Interviewer: An isoleucine juts from a helix of our target, the ferritin-like metal-binding protein YciE from Cellulophaga, and an 88-residue minibinder lies across it.

The target is: MKHLTHLLEYQVKDLLDIELQLLQILPKIIFCAKDKYLLKLLHLHLQETTIQSIKIGQVGQVLEILHTTKTSEVMTSLIKQITLFLNKDIKSELKDAGIIAELQKIEYYKIACYDTALSYAKELKLTSITSLLNDTLNQVYEINESLTDLAENHMNKKAANKY

The starting binder is: DRFRERFDRAKEEFRERLRRGDDVADLYELVLEIVAVAFQEFDEAFDEASDGDDDDRKEVGRYFIELLEEIIEFREEVQELLARRTKQ

Folding the sequences together gives this model.
Amino acid sequence: MKHLTHLLEYQVKDLLDIELQLLQILPKIIFCAKDKYLLKLLHLHLQETTIQSIKIGQVGQVLEILHTTKTSEVMTSLIKQITLFLNKDIKSELKDAGIIAELQKIEYYKIACYDTALSYAKELKLTSITSLLNDTLNQVYEINESLTDLAENHMNKKAANKY
Amino acid sequence: DRFRERFDRAKEEFRERLRRGDDVADLYELVLEIVAVAFQEFDEAFDEASDGDDDDRKEVGRYFIELLEEIIEFREEVQELLARRTKQ
Repeated sequence: MKHLTHLLEYQVKDLLDIELQLLQILPKIIFCAKDKYLLKLLHLHLQETTIQSIKIGQVGQVLEILHTTKTSEVMTSLIKQITLFLNKDIKSELKDAGIIAELQKIEYYKIACYDTALSYAKELKLTSITSLLNDTLNQVYEINESLTDLAENHMNKKAANKY
Repeated sequence: DRFRERFDRAKEEFRERLRRGDDVADLYELVLEIVAVAFQEFDEAFDEASDGDDDDRKEVGRYFIELLEEIIEFREEVQELLARRTKQ
């Protein structure tokens, strides 16, 4: 039990940093994007990431871990990768398509982390934490589906036709 | 601007309710409501600007970044204040 509680705490500390790093890069991504449907989705994504950051903060408050900080090394690498991509001098249609791809890598990583934390919280029978994590995980799945839909039904076609 | 005044008042309401010892779950619900209202103010302007030129989108985007910085500062304040309450 104490060991599983430590794994949950470790994962929640990681998620706190993941969401913060994503919040910090999303405005820059929005500044670089051009397609109006992508900008609308990114605006929604930023709003939902802000909510996710607050909800994972509430999980951390219940666990009494908000005094500690942790850097997610995986998230730092993903942020570096998308930052380098944003600086490329390429056509806006290709940049828009690549933005979706880089964001989906981040969202799949978030899904893995939230699924893991949720599994620990369920085993520990932490009902309030389980509810918060499940709500947040569902939101992450929905955004990722929207990114996929935008890529497959619009952005990749637009980028292929202009390339 | 009128939104700014409402936002500042809502943040002060959070601080008042925290000082009087309101339930933590209710305080987080208030934070979520404050953030939701902040983003609602941009939805209409963002939709109007989405078909505009690059300058319109950039100007809305810059205002949004300024507001987001304030939201992040508020969120950090919330975490700091509620972390201190946990120590109690």

Designer: That is target I54, met by the binder's second helix, while the third runs alongside. The structures, and every verdict on whether binding rises, falls or holds, are computed rather than measured.

Interviewer: Round one makes L32→D, V35→W and S50→Q in helix two. L32 touches target I51 and I54, V35 touches T50 and I54, and S50 has no steady partner. Does the binder hold on any differently?

Designer: Yes, it is predicted to lose hold badly, with no reliable placement. Charge and bulk against the isoleucines are plausible, unseparated causes.

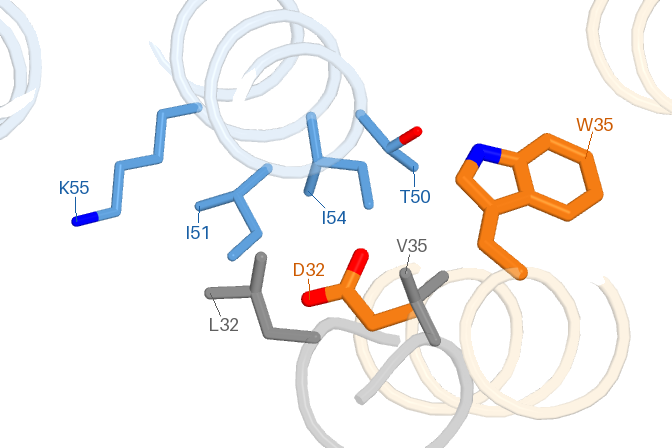
L32→D and V35→W by target T50, I51, I54 and K55, with old side chains gray, new ones orange and target residues blue. Each close-up shows one of several predicted models, with close polar atoms joined by dashes; the text counts only contacts that most of the models share.

Interviewer: Next are F39→W, F42→M and D54→F. F39 lies against target Q47 and T50, F42 against H43, and D54 is free. Worth pursuing?

Designer: Not for binding; the prediction hardly moves. W39 hydrogen-bonds to target Q47, but binder D43 stops doing so, perhaps an even trade.

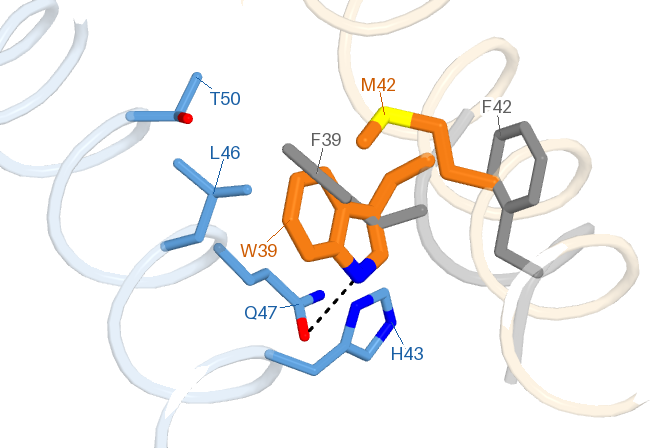
F39→W and F42→M by target H43, L46, Q47 and T50.

Interviewer: In helix three, I65 grazes target P27. Does I65→H bind more tightly than the running best?

Designer: No, predicted binding is essentially unchanged. Histidine makes no steady contact, and there was probably little to lose.

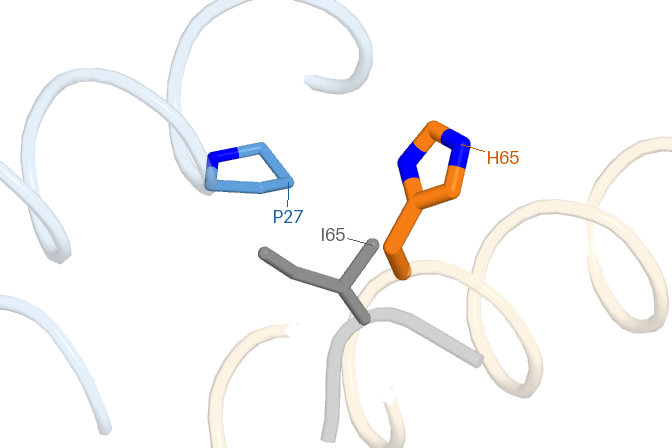
I65→H by target P27.

Interviewer: Describe F46→N, S50→G and T86→S together. F46 covers target L39 and H43, S50 is free, and T86 hydrogen-bonds to Q61 and touches E64.

Designer: Modelled binding is weaker. N46 loses the ring's contacts and S86 the hydrogen bond, while glycine may loosen the helix. Any could contribute.

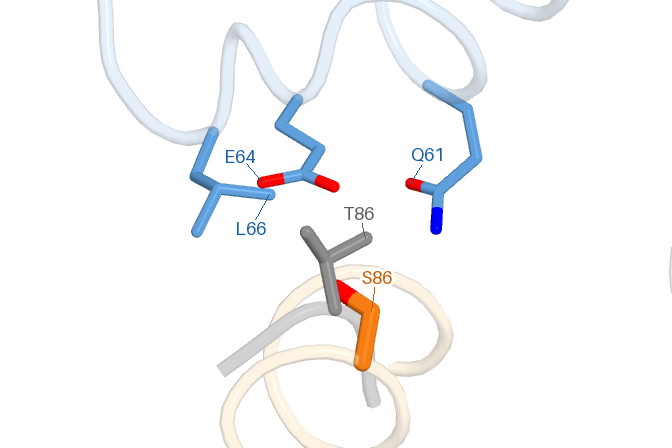
T86→S by target Q61, E64 and L66.

Interviewer: Late in helix three, L82 brushes target Q61. True or false: L82→E would favor binding.

Designer: False; it is predicted to disfavor binding strongly, leaving no dependable pose. So light a contact doesn't explain that, though charge may be unwelcome here.

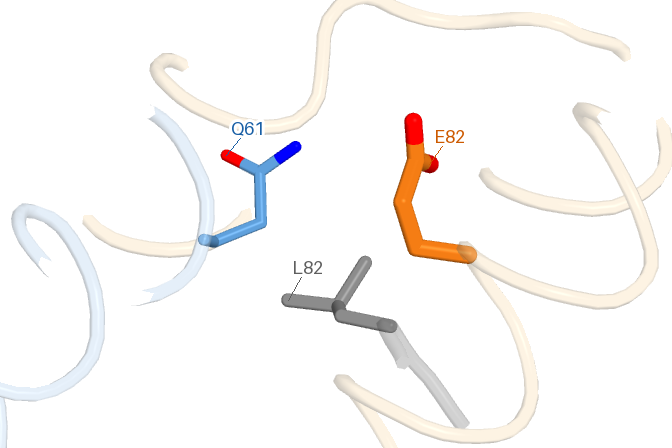
L82→E by target Q61.

Interviewer: Now V31→L, L32→M and I65→V. V31 meets target I54, L32 meets I51 and I54, and I65 skims P27. Is the hold any different?

Designer: Not really, by prediction. Those contacts survive, and M32 also reaches target K55. Keeping the side chains hydrophobic seems to preserve the fit.

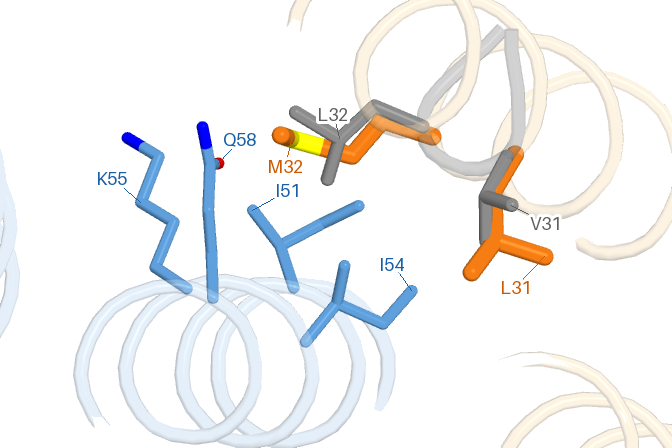
L32→M and V31→L by target I51, I54, K55 and Q58.

Interviewer: Are F39→L, F46→T and R62→V worth pursuing? F39 rests on target Q47 and T50, F46 on L39 and H43, and R62 on nothing.

Designer: No, the variant is expected to bind worse. Binder L39 keeps only target Q47, and T46 only H43, so thinner packing may be responsible.

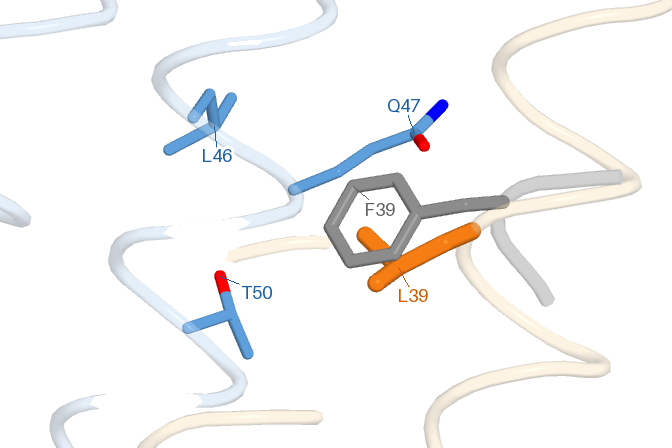
F39→L by target L46, Q47 and T50.

Interviewer: Does F39→N alone, replacing that ring on target Q47 and T50, bind more tightly?

Designer: Yes, it is predicted to, and becomes the running best. Asparagine hydrogen-bonds to T50 and adds a backbone hydrogen bond with Q47. This polar patch apparently rewards a small amide.

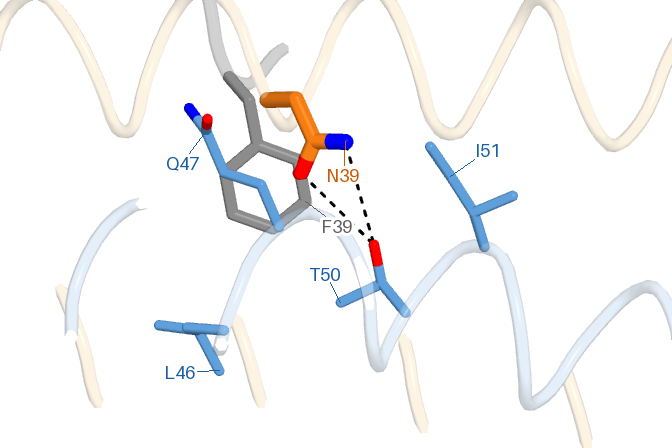
F39→N by target L46, Q47, T50 and I51.

Interviewer: Describe V35→L, R57→K and R75→H. V35 contacts target T50 and I54, R57 sits near like-charged K34, and R75 hydrogen-bonds to S53 and the L16 backbone.

Designer: Computed binding is far weaker, with no trustworthy pose. Histidine may lack arginine's reach, or leucine may crowd I54.

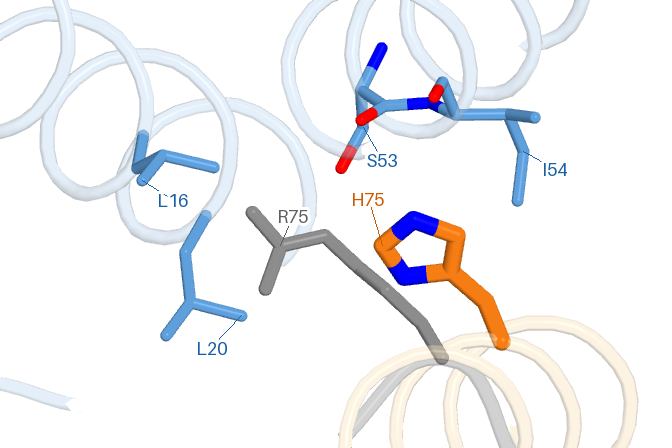
R75→H by target L16, L20, S53 and I54.

Interviewer: D43 hydrogen-bonds to target H43 and Q47, I72 touches L20 and L23, and A83 touches L66 and H67. True or false: D43→E, I72→F and A83→R would favor binding.

Designer: False; the prediction drops sharply and the placement is uncertain. Each side chain grows, so crowding is possible.

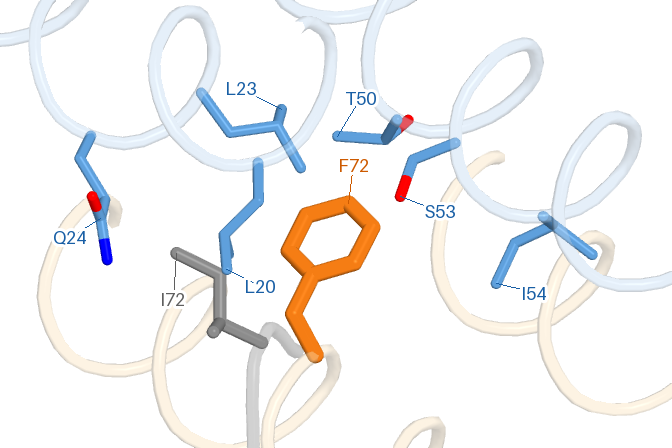
I72→F by target L20, L23, Q24, T50, S53 and I54, with the variant laid onto the earlier design's pose.

Interviewer: Take L32→R, D43→F and R75→M. L32 touches target I54, D43 bonds to H43 and Q47, and R75 to S53 and L16. Does the hold change?

Designer: Yes, the modelled hold is much weaker. R32 gains a hydrogen bond to target Q58, but F43 and M75 offer only packing. Their lost hydrogen bonds probably outweigh the gain.

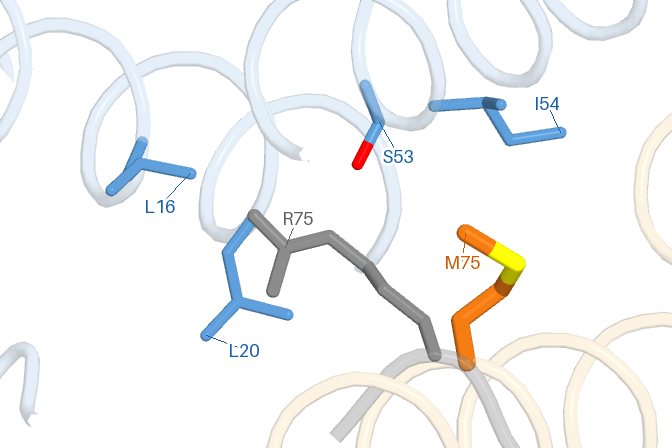
R75→M by target L16, L20, S53 and I54.

Interviewer: Are F42→Y, R57→F and I65→S worth pursuing? F42 meets target L46, R57 neighbors K34, and I65 grazes P27.

Designer: No, predicted binding is worse. Y42 adds target H43 and F57 finds L39, so the contacts don't explain the decline.

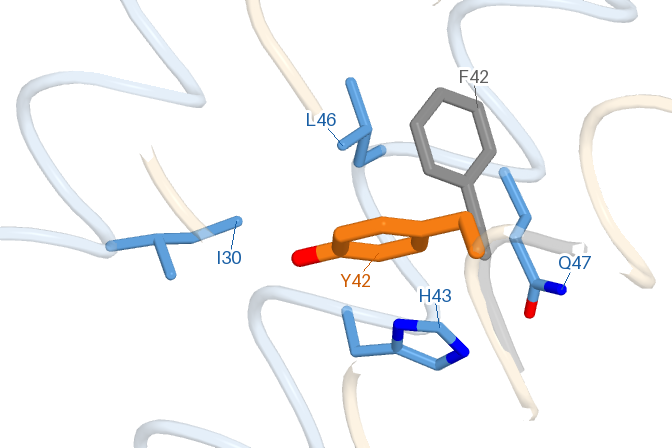
F42→Y by target I30, H43, L46 and Q47.

Interviewer: With V37→I, D47→F and G61→V, is binding tighter? V37 and D47 have no steady partners, and G61, in helix three, brushes target F31.

Designer: Yes, it is computed to be tighter, and all three carry forward. V61 nestles against target P27 and F31, and binder D54 gains a salt bridge to K34. I37 and F47 stay clear of the target, so valine filling a hydrophobic gap is the likeliest reason, though it isn't isolated.

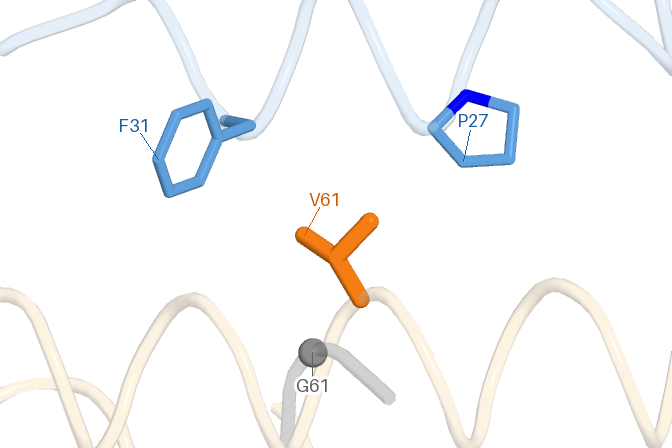
G61→V by target P27 and F31.

Interviewer: Q79, in helix three, leans on target L66. Describe how Q79→L binds.

Designer: Far more weakly than the running best, in the model. Leucine moves to target G57, the pose shifts, and binder Y28 and L32 come off I54. Glutamine may help keep the helices in register.

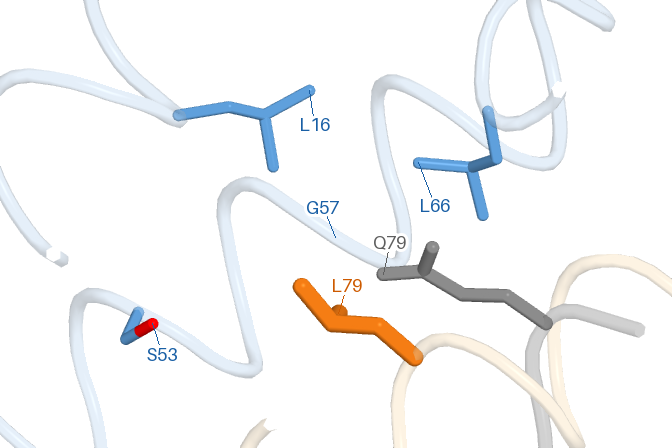
Q79→L by target L16, S53, G57 and L66.

Interviewer: V31 touches target I54, F42 skims H43, Q47 and T50, and D43 hydrogen-bonds to H43 and Q47. True or false: V31→L, F42→M and D43→E would favor binding.

Designer: True, as predicted, and this becomes the running best. L31 stays on target I54, binder L32 regains I51, M42 grazes H43 and L46, and E43 rests on H43 without the hydrogen bonds. Better packing may compensate, but no single substitution can be credited.

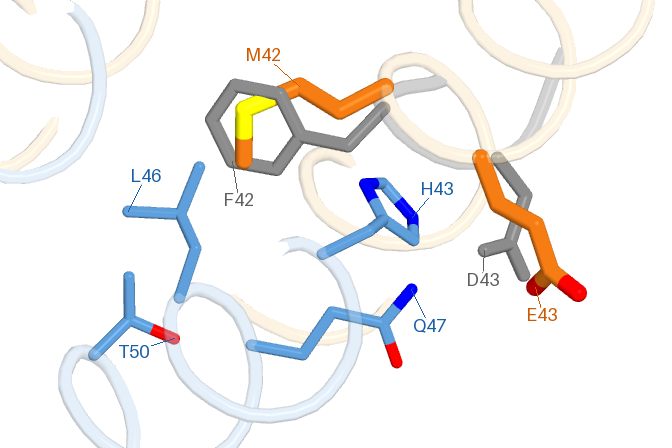
D43→E and F42→M by target H43, L46, Q47 and T50.

Interviewer: Consider Y28→F, M42→F and Q79→L. Y28 spans target I54, G57, Q58 and Q61, M42 grazes H43 and L46, and Q79 meets L66. Any difference in hold?

Designer: Yes, a large predicted loss. F28 leaves target I54, and binder N39 loses its bond to T50. Q79→L was costly alone, so the missing hydroxyl needn't be the cause.

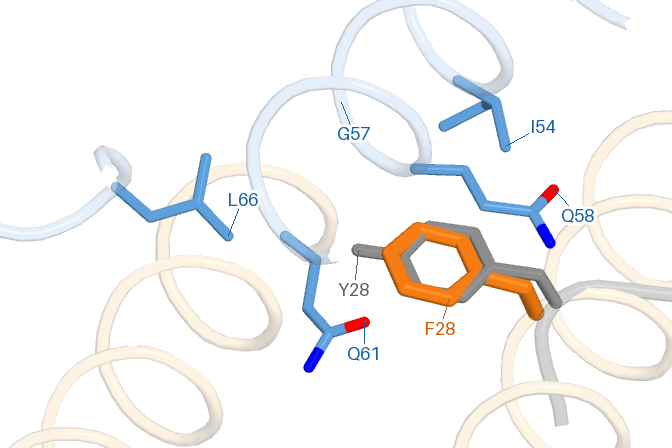
Y28→F by target I54, G57, Q58, Q61 and L66.

Interviewer: Which design is best overall?

Designer: The one carrying V31→L, V37→I, F39→N, F42→M, D43→E, D47→F and G61→V. It is predicted to bind far better than the start, with a confidently modelled interface.

Its sequence is: DRFRERFDRAKEEFRERLRRGDDVADLYELLLEIVAIANQEMEEAFFEASDGDDDDRKEVVRYFIELLEEIIEFREEVQELLARRTKQ

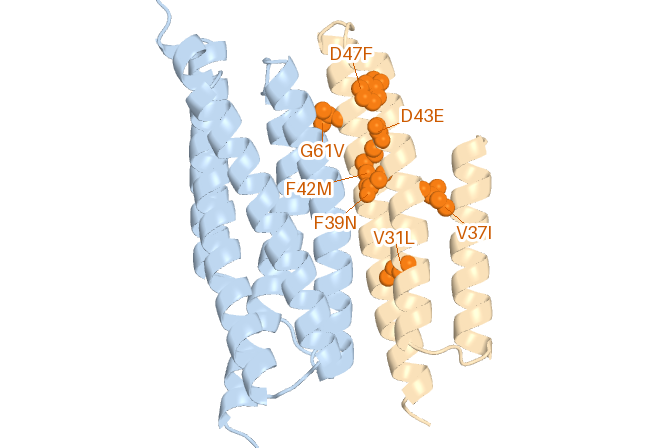
The whole final complex, with the target pale blue, the binder pale orange and side chains that differ from the start as orange spheres.

Interviewer: What does this target want from a binder?

Designer: The predictions favor hydrophobic cover for target I54 from binder Y28, L31, L32 and V35, and a small amide at 39 for target Q47 and T50. They favor keeping F46 over target L39 and H43, with aliphatic V61, L68 and I72 along target F31, P27, L46 and L20, and R75 bonding to S53. Binder position 65 looks tolerant.

The clearest things to avoid are leucine at binder 79 and glutamate at 82. Less certainly, since these came in groups, the predictions disfavor charge at 32, extra bulk at 35 or 72, small polar residues at 46, and giving up the arginine at 75.